Scientist: How does a helical minibinder cover exposed hydrophobic side chains while accommodating the charges around them? That is the problem posed by this site on a DUF2383 domain-containing protein from Clostridiaceae.

The target sequence: MDVTKKEETIKQLNSFLKGINMGIDSFEIYLDKTDSSKLKHEFTKIISKFKSQKKIIISYIEKVNGDPNDSLGVSGEIASFFERVKDIFMNNDDEILKSATKAMDMGIKGGSNAITNLKNINANQSMINSLNDMLQEYEIILNNLNLLYKKSVIK

The starting binder: MNMRERYRFLREVEDALRELERRKERARRRGDRDRAKRLEDVRGVLRDMRREIREIIAEGDEDNEEDNEFLDALYLLFRLLVLMAAAVLPDN

Modelled complex:
């Protein structure tokens, strides 16, 4: 693998990793804000899945001798911005679910863009297939959150 | 994030500030004081983001790794904030 392709691969994988960390941080907040035991259970499952996928992304970065970027910038000052928004947008379970669906929608679009960029540089196909599997899991999560939202509005 | 991308991000934040001001004024005219307050709170967060972006642009070091990581994360949060404002505080 030439140096430019390796560097771009690491860049796109770290972009994916940053999105997963943002997702974990976001869903930890949704978990904290809801009083619904049903939603706490669902959010806990989502966070567990993101953490498993995070390990896989880190392993791909390490396989190409890259350094995983698990920077404090995502968890530090950015976390303080997250704390400010939680009371603006998450005052009940309907708003929490709407916020969670937008977070998933953004993660799917970002992940799809990263995969497109990796395809454009002819990155490893097995890795691309694994990343696509992760996006399919995100689509399932989004659909389940939408169903939970519809049930809360109807009931 | 290179300098061109940094200025684009700044312009996007400024556009969002103007759009949310218009939405806040419409909510105020409708008597929806809670929506207007929440929209102003969003604008407060965006003004702080704008300040951070301007400070980094003024330093002019587009190769600073910490600044680039921070701006990339802040851009993701900015995009999420705009999406949530549209979904949770719709303009009606």
């Amino acid at each position: 693998m030439d140096v430019t392709k390796k560097e771009e691969t690491i860049k796109q994988l770290n972009s994916f990793l940053k999105g997963i960390n943002m997702g974990i941080d976001s869903f930890e907040i949704y978990l904290d804000k809801t009083d619904s035991s049903k939603l706490k259970h669902e959010f806990t499952k989502i966070i567990s899945k993101f953490k498993s996928q995070k390990k896989i992304i880190i392993s791909y970065i390490e396989k190409v001798n890259g350094d995983p970027n698990d920077s404090l910038g995502v968890s530090g000052e950015i976390a303080s911005f997250f704390e400010r928004v939680k009371d603006i947008f998450m005052n009940n379970d309907d708003e929490i679910l709407k916020s969670a669906t937008k977070a998933m929608d953004m993660g799917i679009k970002g992940g799809s863009n990263a995969i497109t960029n990796l395809k454009n540089i002819n990155a490893n196909q097995s890795m691309i297939n694994s990343l696509n599997d992760m996006l399919q899991e995100y689509e399932i999560i989004l659909n389940n959150l939408n169903l939970l939202y519809k049930k809360s509005v109807i009931k | 994030m290179n300098m061109r991308e940094r200025y684009r991000f700044l312009r996007e934040v400024e556009d969002a500030l103007r759009e949310l001001e218009r939405r806040k004024e419409r909510a105020r005219r409708r008597g929806d004081r809670d929506r207007a307050k929440r929209l102003e709170d969003v604008r407060g967060v965006l003004r702080d983001m704008r300040r951070e972006i301007r400070e980094i642009i003024a330093e002019g070091d587009e190769d600073n790794e910490e600044d680039n990581e921070f701006l990339d994360a802040l851009y993701l949060l900015f995009r999420l904030l705009v999406l949530m404002a549209a979904a949770v505080l719709p303009d009606n």

Colleague: The structures are computed, as are the effects on binding inferred from them; nothing is measured. The binder meets the target with its second and third helices. Each variant makes swaps in the reference, the best binder so far.

Scientist: What about E69P+L89R? Binder Glu69, in helix three, hydrogen-bonds to target Asn69, and Leu89, in the tail, rests against target Phe89.

Colleague: That is a large predicted loss. Neither replacement holds a steady contact, and binder Ala85, Ala87 and Val88 lose contacts too. Proline may disturb the helix, and arginine probably suits the aromatic patch poorly.

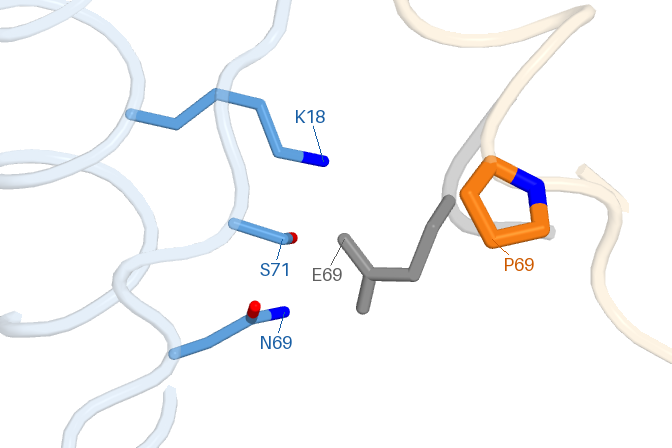
E69P near target Lys18, Asn69 and Ser71, with the old side chain gray, the new one orange and target residues blue. Each close-up shows one of several predicted models, with close polar atoms joined by dashes; some don't hold up in repeat predictions, and the text doesn't count them.

Scientist: And A16E+E69N? Ala16, in helix one, has no stable target contact, while Glu69 has that hydrogen bond.

Colleague: The pair is expected to enhance affinity and becomes the reference. Binder Asn69 bonds to both Asn69 and Ser71 of the target, plausibly because an amide can donate and accept. Glu16 makes no lasting contact, though an indirect contribution remains possible.

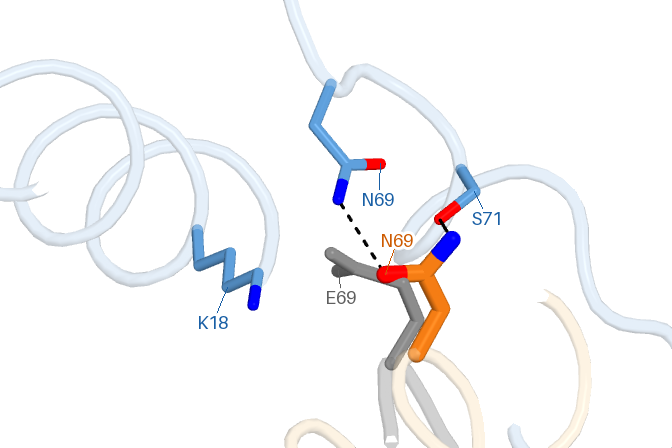
E69N with target Lys18, Asn69 and Ser71.

Scientist: Take E52K+A87V. Glu52, in helix two, sits near the like-charged target Glu77. Ala87, late in helix three, touches target Lys102 and bonds through its backbone to Lys98.

Colleague: Predicted affinity falls sharply, even though Lys52 forms a salt bridge with Glu77. Val87 trades both lysines for target Ser99, so a branched side chain may fit badly there.

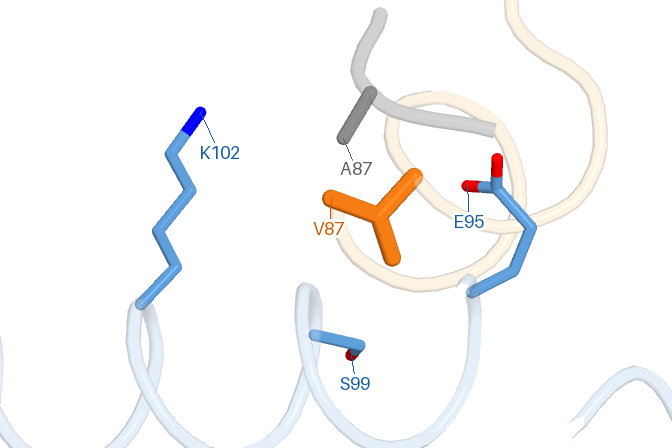
A87V with target Glu95, Ser99 and Lys102.

Scientist: How about R38V+A87Q? Besides Ala87, it replaces Arg38 in helix two, which bonds to the target's Ile88 backbone and pairs with Glu95.

Colleague: Expect a large reduction in affinity. Val38 only grazes target Ile88 and Phe89, and Gln87 keeps Lys102 but loses the backbone bond. The missing polar links may explain it.

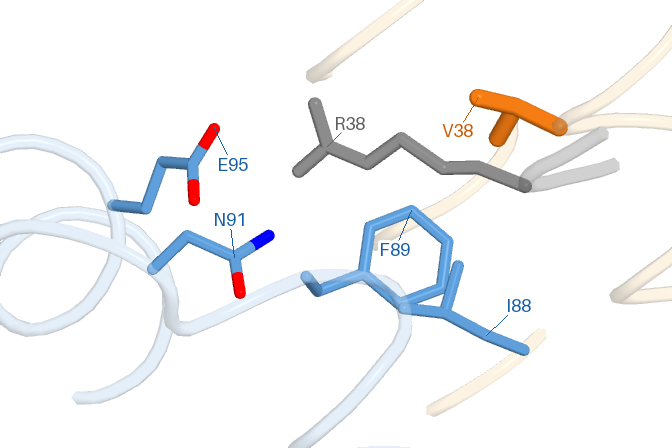
R38V with target Ile88, Phe89, Asn91 and Glu95.

Scientist: What does L80Y+L81I do in helix three? Leu80 lies against target Lys102, Ala103 and Met106, and Leu81 against Phe89.

Colleague: It brings a predicted gain, and both swaps carry forward. Tyr80 keeps those partners, adds target Phe82, and hydrogen-bonds to Tyr30 and the Ser99 backbone. Ile81 touches target Val85 as well as Phe89. A hydroxyl-tipped ring seems suited to this partly polar hollow, but the credit cannot be divided.

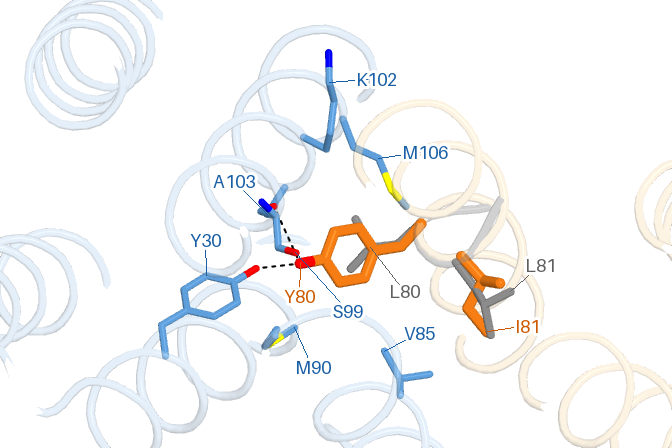
L80Y+L81I with target Tyr30, Val85, Met90, Ser99, Lys102, Ala103 and Met106.

Scientist: Consider D72E+I81E. Asp72, in helix three, forms a salt bridge with target Lys18, and Ile81 covers Val85 and Phe89.

Colleague: This is expected to reduce affinity greatly. Glu72 preserves the bridge, but Glu81 merely brushes Phe89. A carboxylate on that hydrophobic patch is the likelier cause.

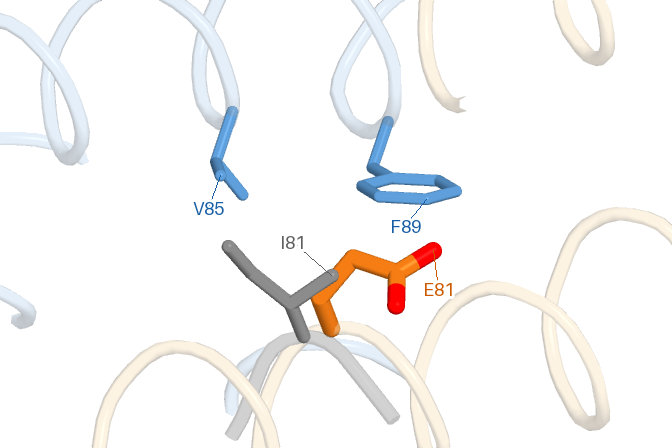
I81E with target Val85 and Phe89.

Scientist: And V42A+M84L? Val42, in helix two, touches target Ile88 and Phe89. Met84, in helix three, touches target Val85, Phe89 and Ser99.

Colleague: A gain is predicted, making this the reference. Ala42 retains only Ile88, Leu84 exchanges Val85 for Lys102, and binder Tyr80 now reaches target Met90. The helices may seat better, though the contacts offer no clear explanation.

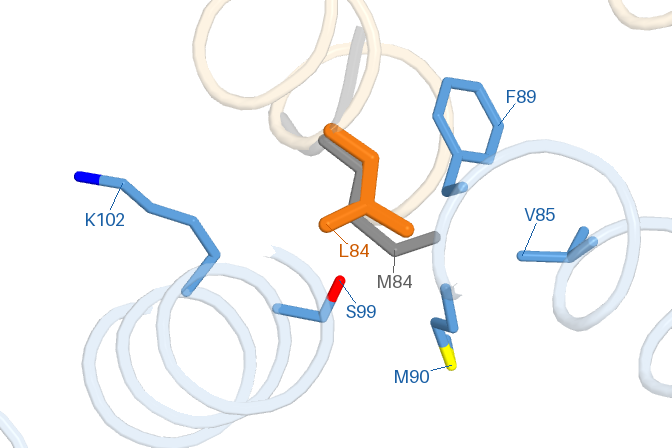
M84L with target Val85, Phe89, Met90, Ser99 and Lys102.

Scientist: What of R38F+I81D? Arg38 links to target Ile88 and Glu95, and Ile81 still sits on Val85 and Phe89.

Colleague: The predicted loss is large. Phe38 lies on Ile88 and Phe89 without arginine's polar bonds. Asp81 hydrogen-bonds to target Tyr30, while binder Tyr80 loses its own bond there. One hydrogen bond probably cannot pay for burying a charge.

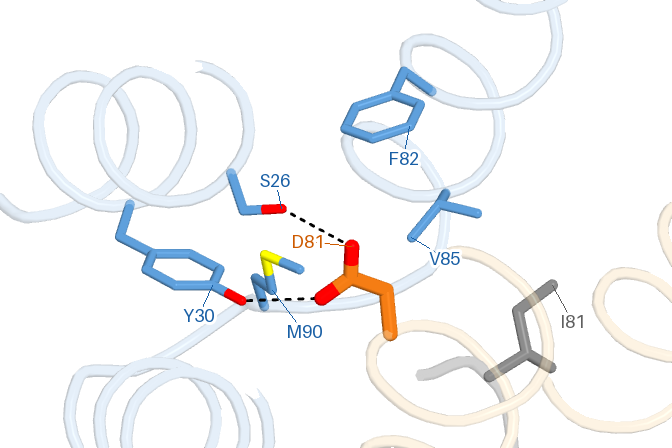
I81D with target Ser26, Tyr30, Phe82, Val85 and Met90, the old binder overlaid on the new pose.

Scientist: Take D48N+L84D. Asp48, in helix two, touches target Phe81 and pairs with target Arg84. Binder Leu84 contacts Phe89, Ser99 and Lys102.

Colleague: Modelled affinity drops steeply. Asn48 keeps Phe81 but gives up the salt bridge. Asp84 bonds to Ser99, whose backbone loses its bond to binder Tyr80. Removing a paired charge and putting another against Phe89 could both hurt.

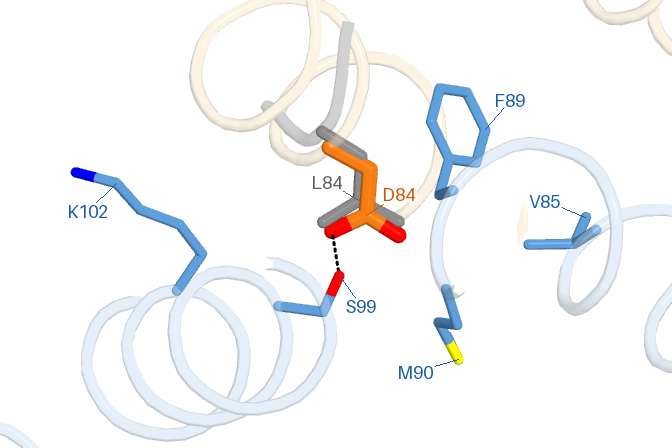
L84D with target Val85, Phe89, Met90, Ser99 and Lys102.

Scientist: How does L76I+Y80K fare? Leu76, in helix three, touches target Lys18 and Met22. Tyr80 has its two hydrogen bonds and contacts Met22, Met90, Lys102, Ala103 and Met106.

Colleague: It comes out as a large predicted loss. Ile76 keeps only Met22, and Lys80 offers just a bond to target Ser26. A flexible, charged chain seems a poor substitute for the ring.

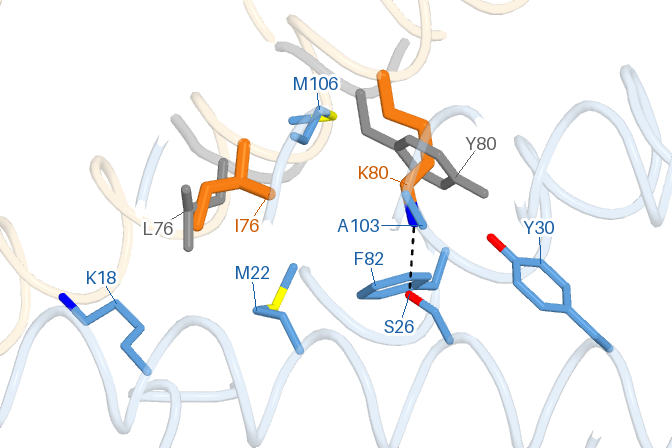
L76I+Y80K with target Lys18, Met22, Ser26, Tyr30, Phe82, Ala103 and Met106.

Scientist: And D41M+I81K? Asp41, in helix two, leans on target Ile88, and Ile81 on Val85 and Phe89.

Colleague: Affinity is expected to fall a long way. Met41 still touches Ile88, but Lys81 leaves its patch for target Ser26 and Phe82, and binder Tyr80 loses Tyr30. Position 81 appears to resist either charge.

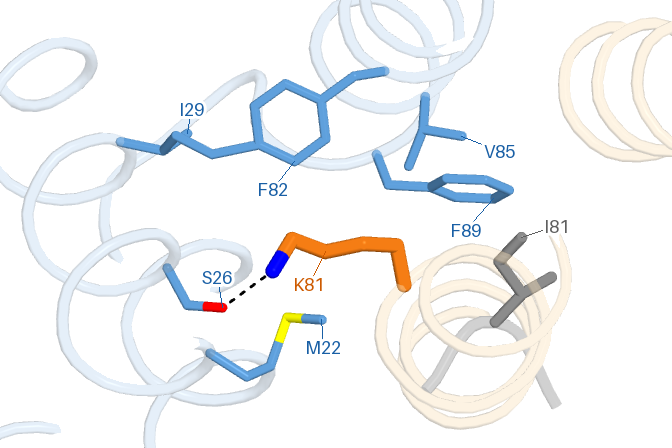
I81K with target Met22, Ser26, Ile29, Phe82, Val85 and Phe89.

Scientist: What about D41N+Y80T, changing the Ile88 contact and the tyrosine that spans target Tyr30 to Met106?

Colleague: A heavy loss is predicted. Asn41 stays on Ile88, while Thr80 scarcely reaches Met106. Threonine has a hydroxyl, but apparently lacks the length to use it here.

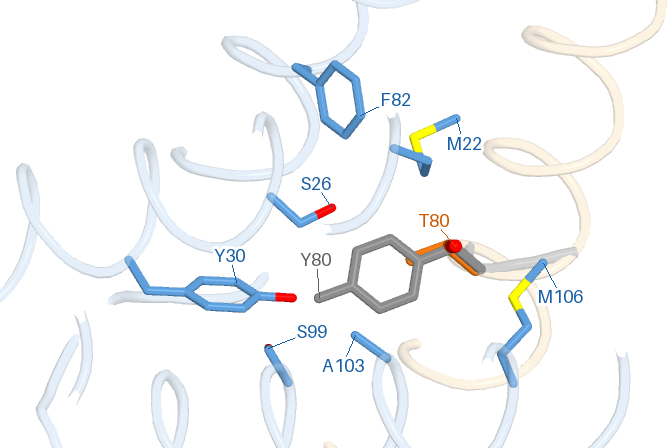
Y80T with target Met22, Ser26, Tyr30, Phe82, Ser99, Ala103 and Met106.

Scientist: Consider R38H+Y80V. Both old residues make polar links: Arg38 to target Ile88 and Glu95, Tyr80 to Tyr30 and Ser99.

Colleague: Together they are expected to reduce affinity markedly. His38 hardly meets Ile88, and Val80 touches only Met106. Both seem too short to replace what they remove.

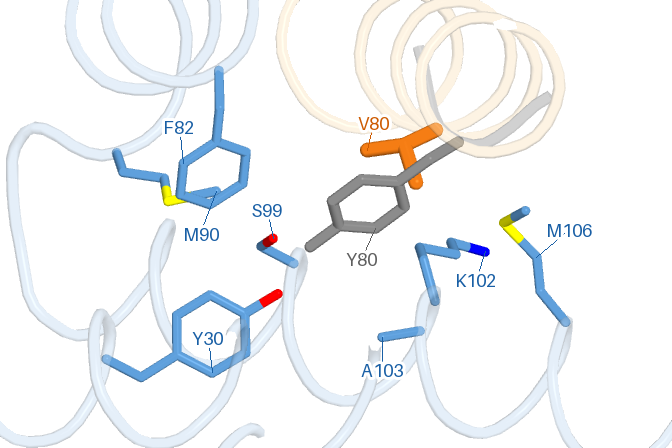
Y80V with target Tyr30, Phe82, Met90, Ser99, Lys102, Ala103 and Met106.

Scientist: And A73M+R79Y, in helix three? Ala73 touches target Leu72 and Ile78. Arg79 lies on target Met106, near the like-charged Lys109.

Colleague: Predicted affinity is essentially unchanged, so the reference stays. Met73 keeps Ile78 and trades Leu72 for Lys18 and Met22. Tyr79 removes the charge pairing but only skims Met106. The effects may cancel, or both may be small.

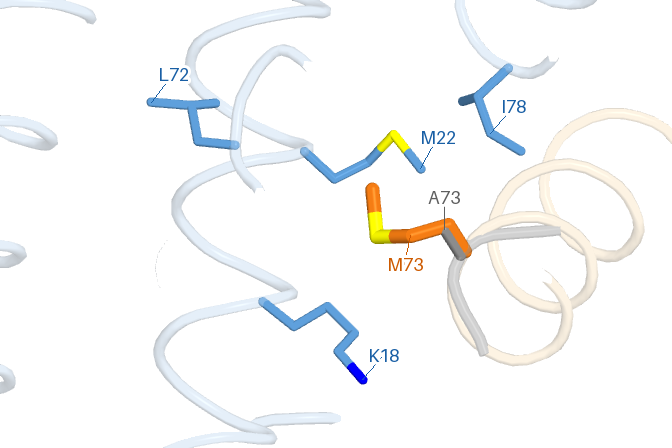
A73M with target Lys18, Met22, Leu72 and Ile78.

Scientist: Take F70L+L84G. Phe70, early in helix three, covers target Glu77 and Ile78, while Leu84 meets Phe89, Ser99 and Lys102.

Colleague: That gives a steep predicted loss. Leu70 keeps both partners, but Gly84 is almost clear of Phe89, and binder Tyr80 loses Ser99 and Lys102. Glycine probably leaves a gap and loosens the helix.

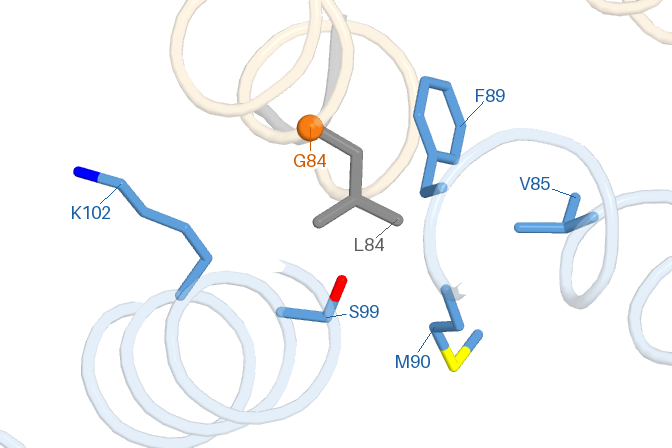
L84G with target Val85, Phe89, Met90, Ser99 and Lys102.

Scientist: What does L74Y+Y80W do? Leu74, in helix three, contacts target Ile78 and Phe81, and Tyr80 bridges Tyr30 and Ser99.

Colleague: It is expected to reduce affinity substantially. Tyr74 keeps its partners. Trp80 contacts plenty and still bonds to Tyr30, but leaves Ser99, Lys102, Ala103 and Met106. Binder Phe70 also loses its contacts, suggesting that the added bulk shifts the helix.

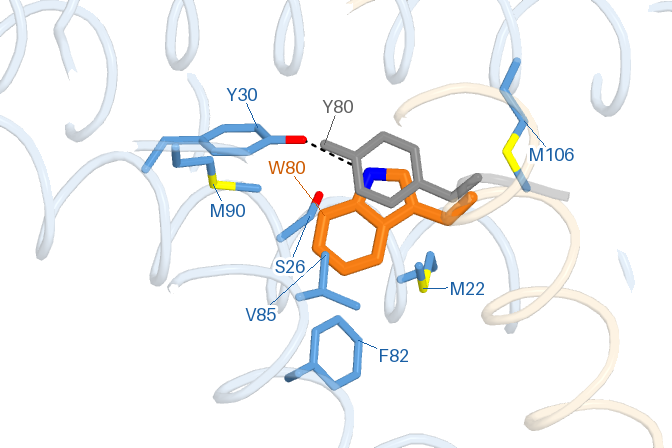
Y80W with target Met22, Ser26, Tyr30, Phe82, Val85, Met90 and Met106.

Scientist: And V45E+L74F? Val45, in helix two, touches target Phe81 and Arg84, and Leu74 touches Ile78 and Phe81.

Colleague: The prediction is a large loss. Glu45 pairs with Arg84 but leaves Phe81, and binder Asp48 loses its salt bridge, so the bridge merely changes hands. Phe74 keeps its partners, although its bulk may also contribute.

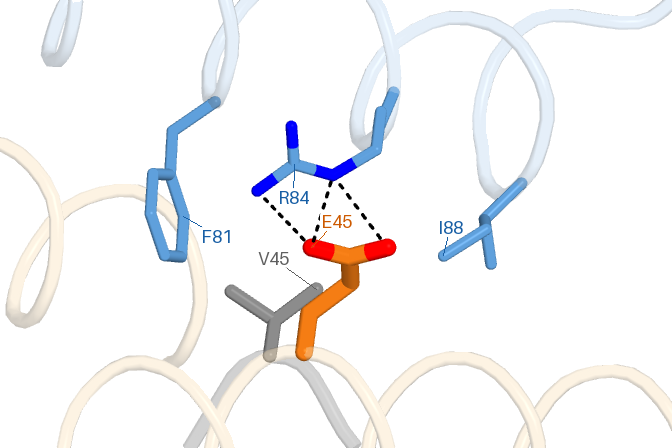
V45E with target Phe81, Arg84 and Ile88.

Scientist: Which design is best overall?

Colleague: The one carrying A16E+V42A+E69N+L80Y+L81I+M84L, with a confidently modelled interface and a large predicted gain over the start.

Its sequence: MNMRERYRFLREVEDELRELERRKERARRRGDRDRAKRLEDARGVLRDMRREIREIIAEGDEDNEEDNNFLDALYLLFRYIVLLAAAVLPDN

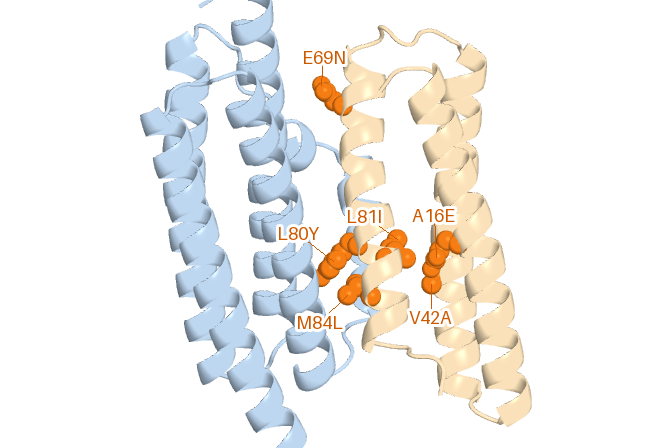
The final complex, with the target pale blue, the binder pale orange and side chains that differ from the start as orange spheres.

Scientist: So what does this target want from a binder?

Colleague: The predictions favor a hydrophobic face on helix three. At its center, binder Tyr80 covers the target's methionines and bonds to Tyr30 and the Ser99 backbone, while aliphatic Ile81 and Leu84 cover Phe89. Binder Val45, Leu74 and Leu77 gather around target Phe81. At the rim, they favor binder Arg38 reaching target Glu95 and Ile88, Asp48 pairing with target Arg84, an amide at 69 and a small alanine at 87.

They argue against charges at binder position 81, aspartate or glycine at 84, short residues, lysine or tryptophan at 80, aromatics at 74 and proline at 69. Because the swaps come in pairs, these preferences are inferences, firmest at 80 and 81, where several variants agree.